The target is Mediator of DNA damage checkpoint protein 1-like, from Amniota, possibly just one domain of it.

Target sequence: MQLRHVRTLLTPQYGRKSYMVKGMAFSPDSTKIAIGQTDNIIYVYKIGEEWGDKKVICNKFIQTSAVTCLLWPAENIIVFGLAEGKVRLANTKTNKSSTIYGTDSFVVSLTSNVSGKGILSGHADGTIVRYFFDDEGSGESQGKLVTHPCPPYALTWASSSVVAAGCDKKIIAYGKEGHIIQTFDYSRDPLEKEFTTAVTSPGGQSVVIGSYDRYGA

Starting binder, an 88-residue minibinder: SDEIRIFILWRKKGKWFIQTVPLSEIASLDRETKMAAIALLLQMMRGAKKKKKKTKDGNVIIKFTTPDDEFEFDMPLKDFLKLFGLSQ

Predicted complex (target, then binder):
Amino acid sequence: MQLRHVRTLLTPQYGRKSYMVKGMAFSPDSTKIAIGQTDNIIYVYKIGEEWGDKKVICNKFIQTSAVTCLLWPAENIIVFGLAEGKVRLANTKTNKSSTIYGTDSFVVSLTSNVSGKGILSGHADGTIVRYFFDDEGSGESQGKLVTHPCPPYALTWASSSVVAAGCDKKIIAYGKEGHIIQTFDYSRDPLEKEFTTAVTSPGGQSVVIGSYDRYGA
Amino acid sequence: SDEIRIFILWRKKGKWFIQTVPLSEIASLDRETKMAAIALLLQMMRGAKKKKKKTKDGNVIIKFTTPDDEFEFDMPLKDFLKLFGLSQ
Repeated sequence: MQLRHVRTLLTPQYGRKSYMVKGMAFSPDSTKIAIGQTDNIIYVYKIGEEWGDKKVICNKFIQTSAVTCLLWPAENIIVFGLAEGKVRLANTKTNKSSTIYGTDSFVVSLTSNVSGKGILSGHADGTIVRYFFDDEGSGESQGKLVTHPCPPYALTWASSSVVAAGCDKKIIAYGKEGHIIQTFDYSRDPLEKEFTTAVTSPGGQSVVIGSYDRYGA
Repeated sequence: SDEIRIFILWRKKGKWFIQTVPLSEIASLDRETKMAAIALLLQMMRGAKKKKKKTKDGNVIIKFTTPDDEFEFDMPLKDFLKLFGLSQ
């Protein structure tokens, strides 16, 4: 299988001031991109078809604190985490945002399930919280799923498991009720680094986990 | 020797199996796992140099660098956008 060149529409500078990008997510139909920056604003741009196309702002969501994570799991629904521990929803159709739940603990990770109908948030205190956008779509309970032993910076939601990892160099797979299915312990491996990132394959059958921040530093 | 490696977990018959894979072997993975691995690399290399190379077919070059080697992935925009969606 051969990968081909892809034209990127992203420019690192928006406006006169240089703001650090905290999160980016493409809309499900790939026509728009959401960008959360250190200026506490989420911008939604229409993606141009050609390099240098004029940027079109579709939405602007002003927040009271820094955006730490950003996700676009379903049409018109952007989910993001704030440093203060709130998880919020921005609706691109209504142009309004609201808090869907919050904790007292910094949001360190966000991920969606394979269908895009549910999300998980990971928090600095180890808490993993489950939320579904549509009561009719899930049937599953919402709220605290489990407390992970460390901040789950590497958090992903595979077809039948929640996989979480972090600074203790352990990878834990949790079941639907938060029970531990399996633990992979690398804390005694002198070559291993802290886990920082996890991604689930499109079909939900595989998970990849990485630790590049500490590798070869 | 391998400088950067990733952990791959696969689900079979209700159990997870785990393997470490160096970056040089990512191209040999099945399509779905390869897409997840590339998405992981994009997320891990936040601020990584994305060199835009204009091509006649509109593809994007994504470049990853190790001390021993450089990897370039040439992909259509549609595939890049899918990988970017997986990085969340």

All structures and binding effects here are model predictions, and experiments might show something different.

Round 1 edits the starting binder, our initial baseline. Its loop residue M45 grazes target Y212, and G85, in helix 3, has no lasting contact. How do M45F and G85Q change binding?

Prediction: They boost it, and this becomes the baseline. The binder repositions, F45 makes no steady contact, and Q85 hydrogen-bonds to the backbone of target S27. That bond, which needs a side chain glycine lacks, may explain the gain.

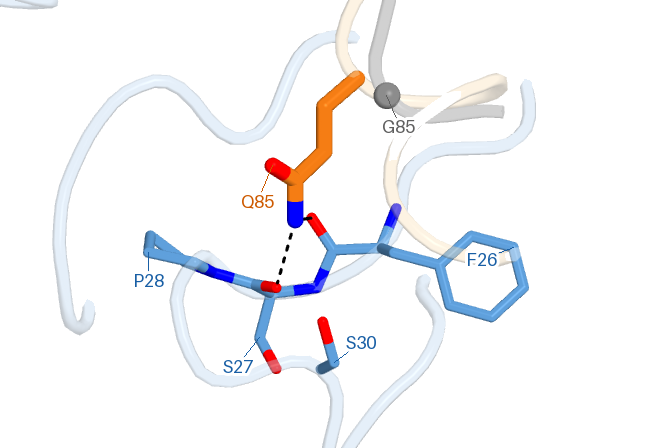
G85Q near target F26, S27, P28 and S30, with the old side chain gray, the new one orange and target residues blue. Throughout, dashed lines are the polar contacts of just the one model drawn; the text counts only contacts that most of the models share.

In round 2, binder R5 forms a salt bridge with target E192, and L81 brushes target S30. Do R5M and L81W leave binding unchanged?

Prediction: Yes, essentially, so the baseline stays. The binder moves, M5 loses the bridge, and W81 lies against target F26, S30 and I47. The changes may cancel, or neither may matter much.

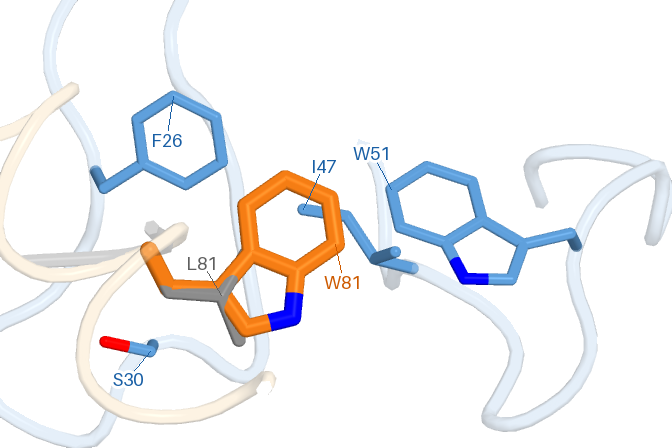
L81W with target F26, S30, I47 and W51.

Round 3 turns to helix 2, where binder A37 skims target V208 and L40 nestles among target T197–V199 and V208–G210. Do A37L and L40Y tend to improve or spoil binding?

Prediction: They spoil it badly and are dropped. No reliable binding arrangement emerges. The added bulk probably overcrowds a snug surface, though either edit could be responsible.

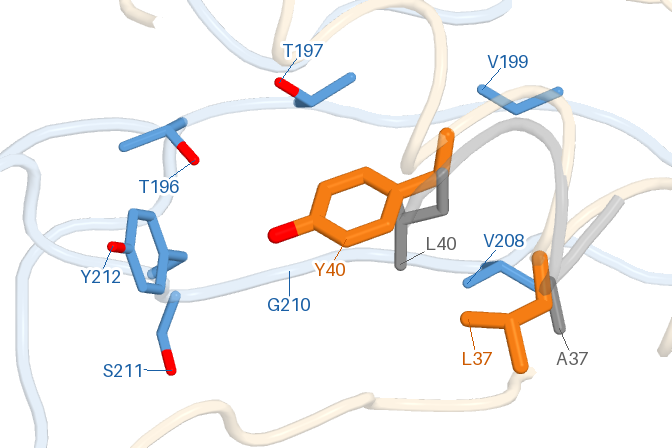
L40Y and A37L near target T197, V199, V208 and G210.

In round 4, binder L9 of strand 1 touches target F184 and I209 and pairs backbones with target V207. Binder Q43 meets target T197, and L86 meets target P202. How do L9S, Q43R and L86S look for binding?

Prediction: Poor; binding deteriorates and the baseline stands. The binder shifts, keeping the backbone pairing and the T197 contact, but neither serine replaces its leucine's packing. Lost hydrophobic contact is the likely cost.

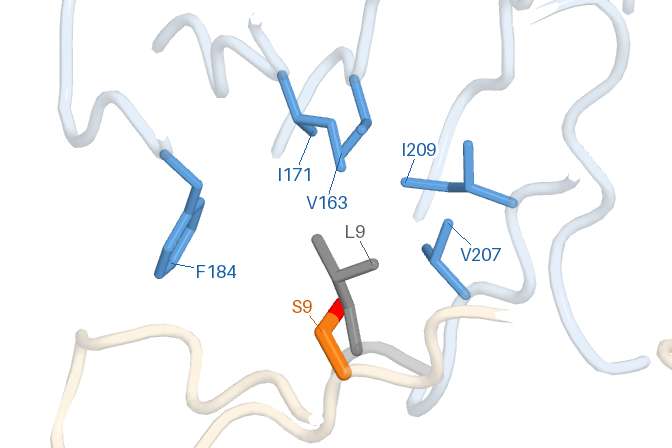
L9S with target I171, F184, V207 and I209.

For round 5, binder A36 sits against target S201 and V208, while L81 still brushes target S30. Is the A36I, L81A variant a poorer binder than the baseline?

Prediction: Yes, and it is set aside. A81 still brushes S30 and I36 adds target V199, but the binder moves, and its E32 and T33 lose hold of target P202, G203 and S206. Isoleucine may wedge helix 2 away.

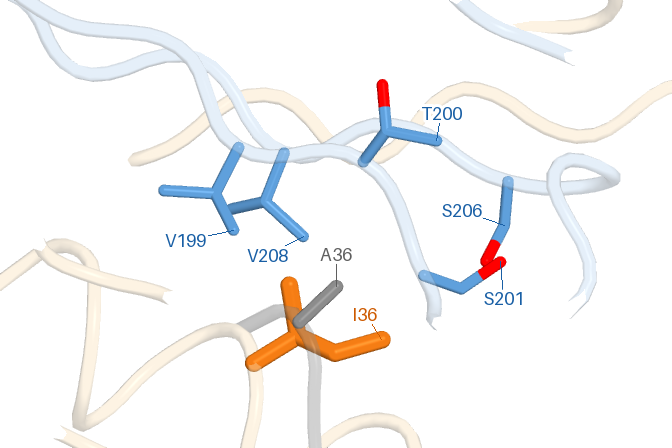
A36I with target V199, S201, S206 and V208.

In round 6, binder F7 lies among target I171, Y186, E192 and F195 and pairs backbones with target I209. Binder K15 grazes target Q182. Do F7M and K15Y hold the target more firmly?

Prediction: No, about as firmly, and neither is kept. Y15 remains peripheral, while M7 retains everything but I171. A flexible hydrophobic chain apparently substitutes for the ring.

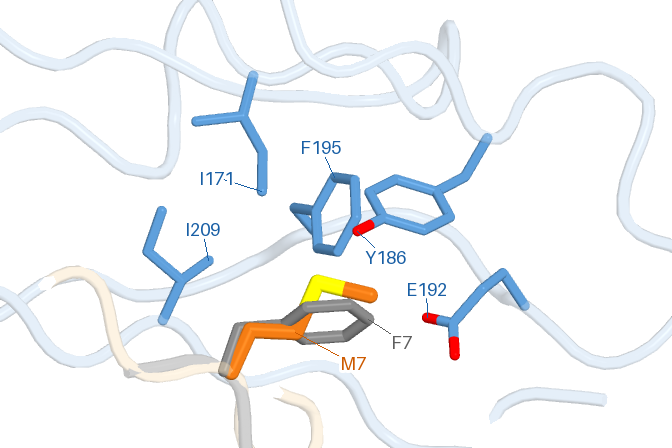
F7M with target I171, Y186, E192 and F195.

In round 7, binder I6 and A37 lightly touch target I209 and V208, respectively. Binder E32 rests on target P202 and hydrogen-bonds to the target G203 backbone. What do I6R, E32D and A37V do to binding?

Prediction: They erode it, so the baseline holds. The binder shifts even as D32 adds a hydrogen bond to target S201 and V37 presses on V208. R6 hardly engages. Crowding at 37 or the new charge at 6 may be the cost.

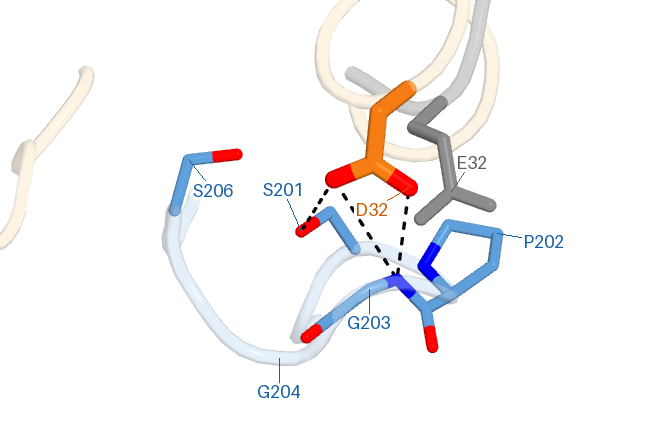
E32D with target S201, P202 and G203.

Round 8 starts again from binder E32, beside target P202 and G203, and from K52 in strand 3, which has no steady partner. Do E32D and K52Q leave binding unchanged?

Prediction: No, binding goes up, and both join the baseline. D32 hydrogen-bonds to target S201 and G203, and Q52 meets target L3 and V6. The shorter acid seems to suit this loop, which suggests round 7 suffered from its other edits, though Q52 may share the credit here.

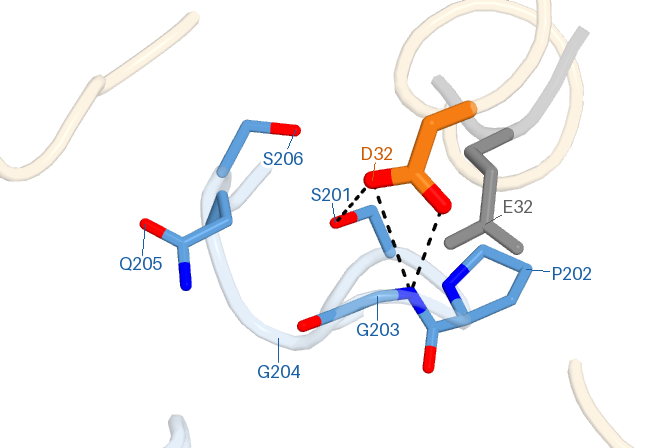
E32D beside the target loop from S201 to Q205.

In round 9, binder F7 occupies its largely hydrophobic pocket, A37 skims target V208, and L77 has no steady contact. Do F7R, A37M and L77F improve or spoil binding?

Prediction: They tend to spoil it and are discarded. The binder moves, R7 forms a salt bridge with target E192 but loses target F195, M37 only skims V208, and F77 reaches target W51. Charge may suit the pocket poorly, although every variant enlarging A37 has also fared worse.

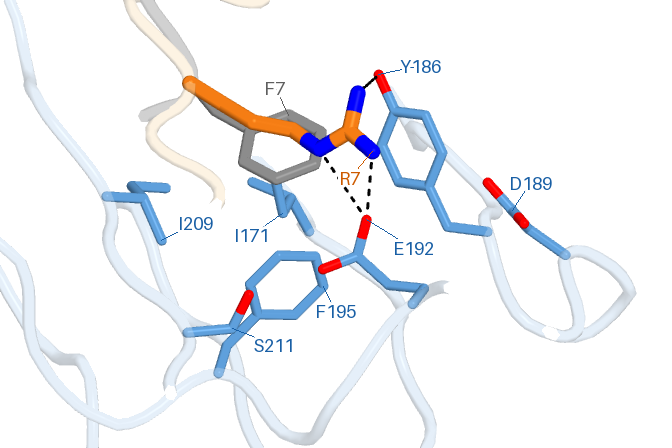
F7R with target I171, Y186, E192 and F195.

In round 10, binder W16 of strand 2 spans target A158, S161, F184, S206 and V207, hydrogen-bonding to S161. Binder F71 has no steady partner. How do W16Y and F71Y look?

Prediction: Unremarkable, with binding and baseline unchanged. Y71 stays unengaged. Y16 keeps S161 and F184 and trades the others for target V163 and A173, so either hydrogen-bonding aromatic seems to serve.

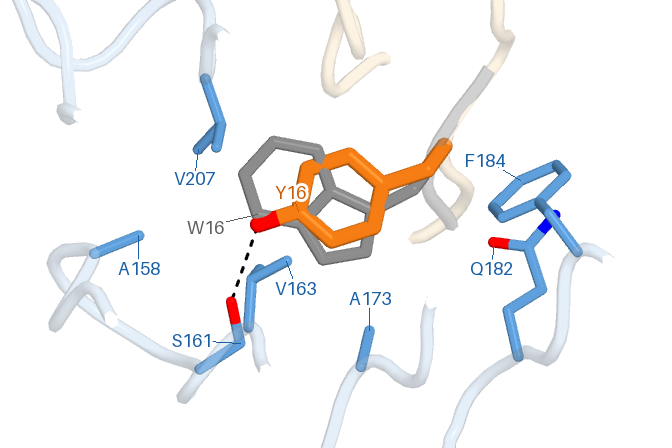
W16Y with target A158, S161, V163 and F184.

In round 11, binder R11 hydrogen-bonds to target S160 and pairs backbones with target Q205, while I18 touches target F184 and Y186. Is the R11K, I18V variant a poorer binder?

Prediction: No, an equivalent one, and the baseline remains. K11 bonds to target S161 instead and loses the pairing, while V18 keeps only F184. These particular contacts seem dispensable.

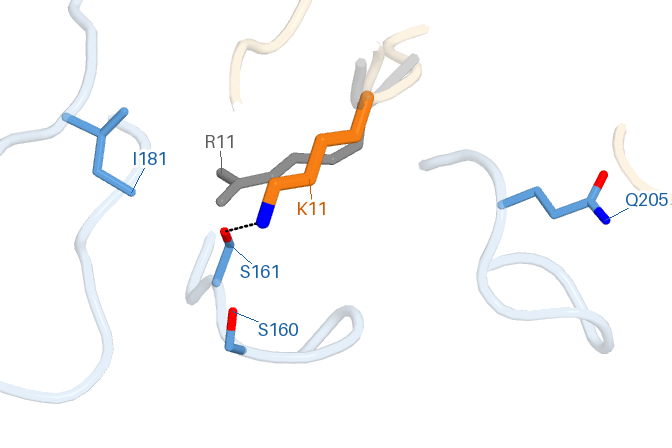
R11K with target S160, S161 and Q205.

Round 12 revisits binder R11, at target S160 and Q205. Binder P67 has no steady contact, and F84 leans on target L9 and F26. Do R11W, P67G and F84Q hold the target more firmly?

Prediction: Yes, more firmly, and all three enter the baseline. W11 lies against S160 and Q205 with the backbone pairing intact, G67 stays unengaged, and Q84 keeps both neighbours. Tryptophan's broad face may help, but no edit is tested alone.

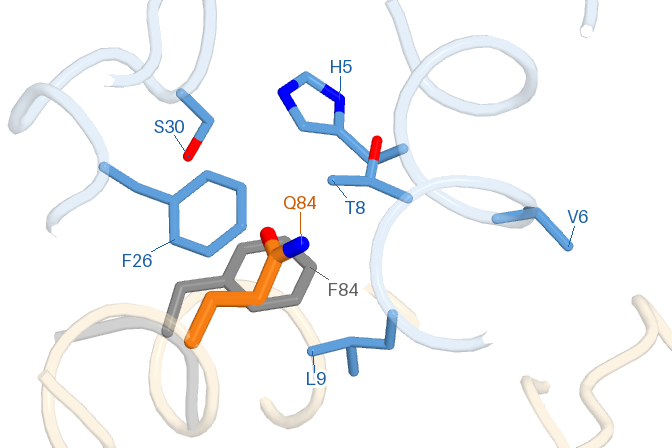
F84Q with target H5, L9 and F26.

In round 13, binder I62 grazes target L9, and L77 touches target Q2. How do I62F and L77V change binding?

Prediction: They leave it about as is and are not adopted. F62 contacts L9 more fully and V77 moves to target L3, while binder Q52 loses target L10. Contacts along this target helix may simply trade off.

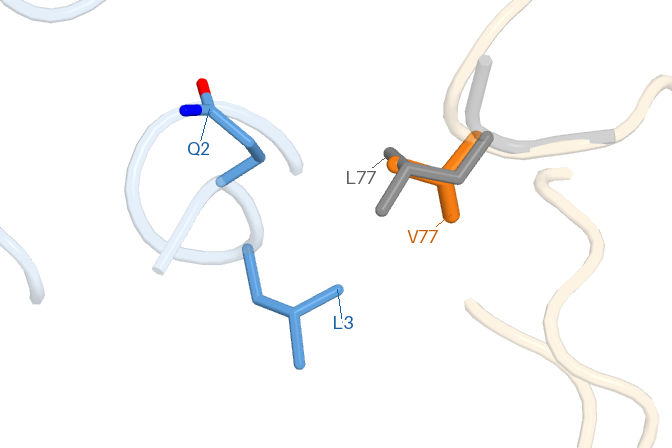
L77V with target Q2 and L3.

In round 14, binder L9 touches target F184 and I209, D32 hydrogen-bonds to target S201 and G203, and Q88 touches target A25. Do L9Y, D32V and Q88V leave binding unchanged?

Prediction: No, it goes down, and the baseline stays. V88 gains target M24 and F26, but V32 loses both hydrogen bonds. Y9 reaches target I171 and Y186, while binder F7 loses I171. The missing bonds or competition between rings could be to blame.

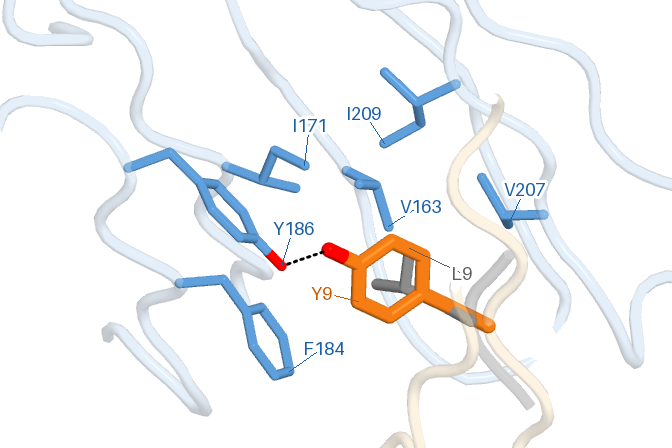
L9Y with target I171, F184, Y186 and I209.

In round 15, binder F7 fills its pocket beside target E192, and E72 has no steady partner. Do F7Y and E72V improve or spoil binding?

Prediction: They seem to do neither and are left out. V72 remains unengaged. Y7 hydrogen-bonds to E192, while binder R5 loses its salt bridge there, perhaps an even exchange.

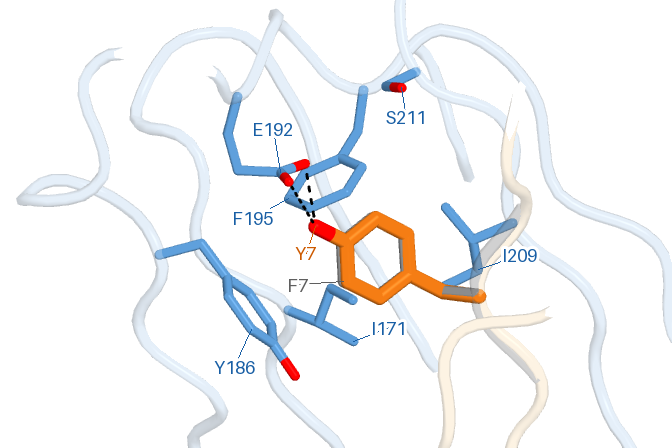
F7Y with target Y186, E192 and F195.

In round 16, binder I18 touches target F184 and Y186, and L40 covers target T197, V199 and V208–G210. How do I18Y and L40V look?

Prediction: Unremarkable, so the baseline is unchanged. Y18 keeps both partners. V40 gives up I209 and G210, but binder A37 and A39 settle against target V208 and V199, possibly compensating.

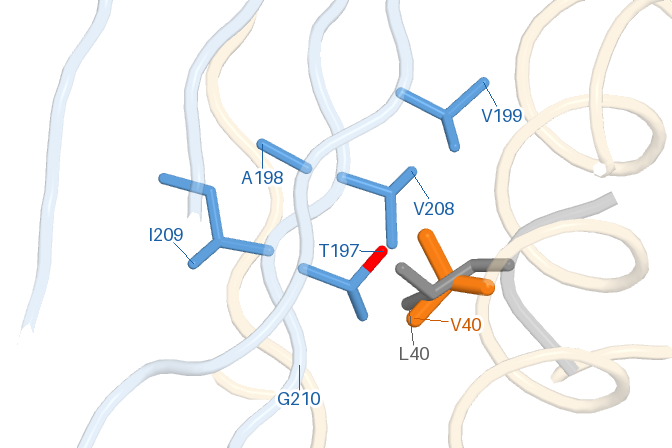
L40V with target T197, V199, V208 and I209.

In round 17, binder I18 again meets target F184 and Y186, and A36 tucks against target V199, S201 and V208. Is the I18M, A36E variant a poorer binder?

Prediction: Yes, far poorer, and it is dropped. M18 keeps only F184, as the tolerated valine did, which points toward A36E. The binder shifts, E36 bonds to target S206, and binder D32 loses target S201 and P202. A long, charged side chain probably cannot fit alanine's niche.

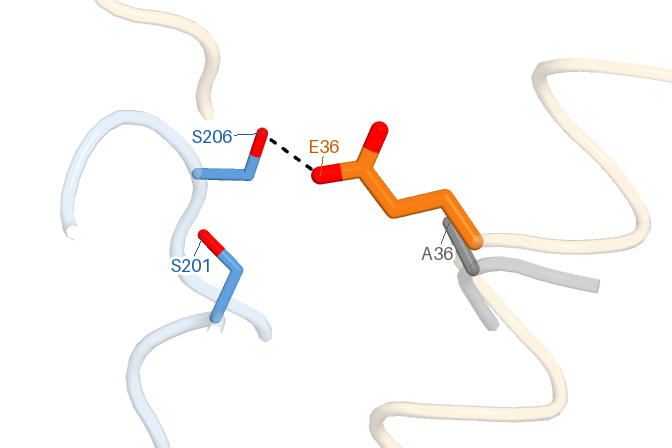
A36E with target S201 and S206, the old binder overlaid on the new pose.

The best design comes from round 12 and carries R11W, E32D, M45F, K52Q, P67G, F84Q and G85Q. It is predicted to bind far better than the start, with a confidently modelled interface.

Final sequence: SDEIRIFILWWKKGKWFIQTVPLSEIASLDRDTKMAAIALLLQMFRGAKKKQKKTKDGNVIIKFTTGDDEFEFDMPLKDFLKLQQLSQ

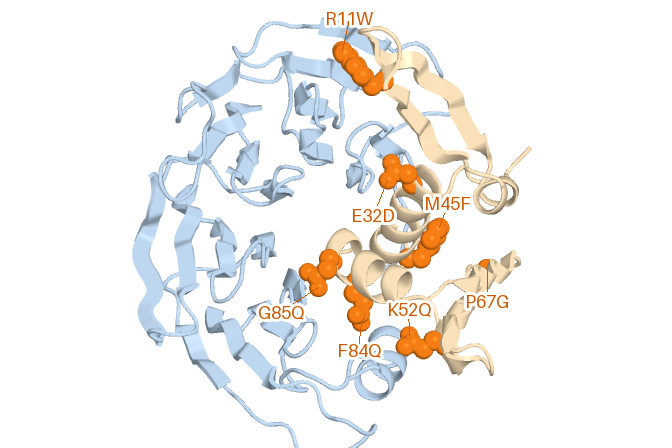
The whole final complex, target pale blue and binder pale orange, with side chains that differ from the start as orange spheres.

The predictions favor a binder strand that pairs with target Q205, V207 and I209. Binder position 7 takes phenylalanine, tyrosine or methionine, 9 does best with leucine, and 16 accepts tryptophan or tyrosine. Position 18 tolerates several hydrophobic side chains.

On helix 2, they favor aspartate at 32 for the target's S201–G203 loop, alanine at 36 and 37, and leucine or valine at 40. Tryptophan at 11 and glutamines at 52, 84 and 85 belong to improving combinations, though their separate contributions are unknown.

The models advise against bulk on helix 2's contact face, charge at 7 or 36, and stripping away leucine packing or the hydrogen bonds at 32. Those warnings all rest on combined edits, but they share a lesson: a new contact is worth little if it disturbs the existing fit.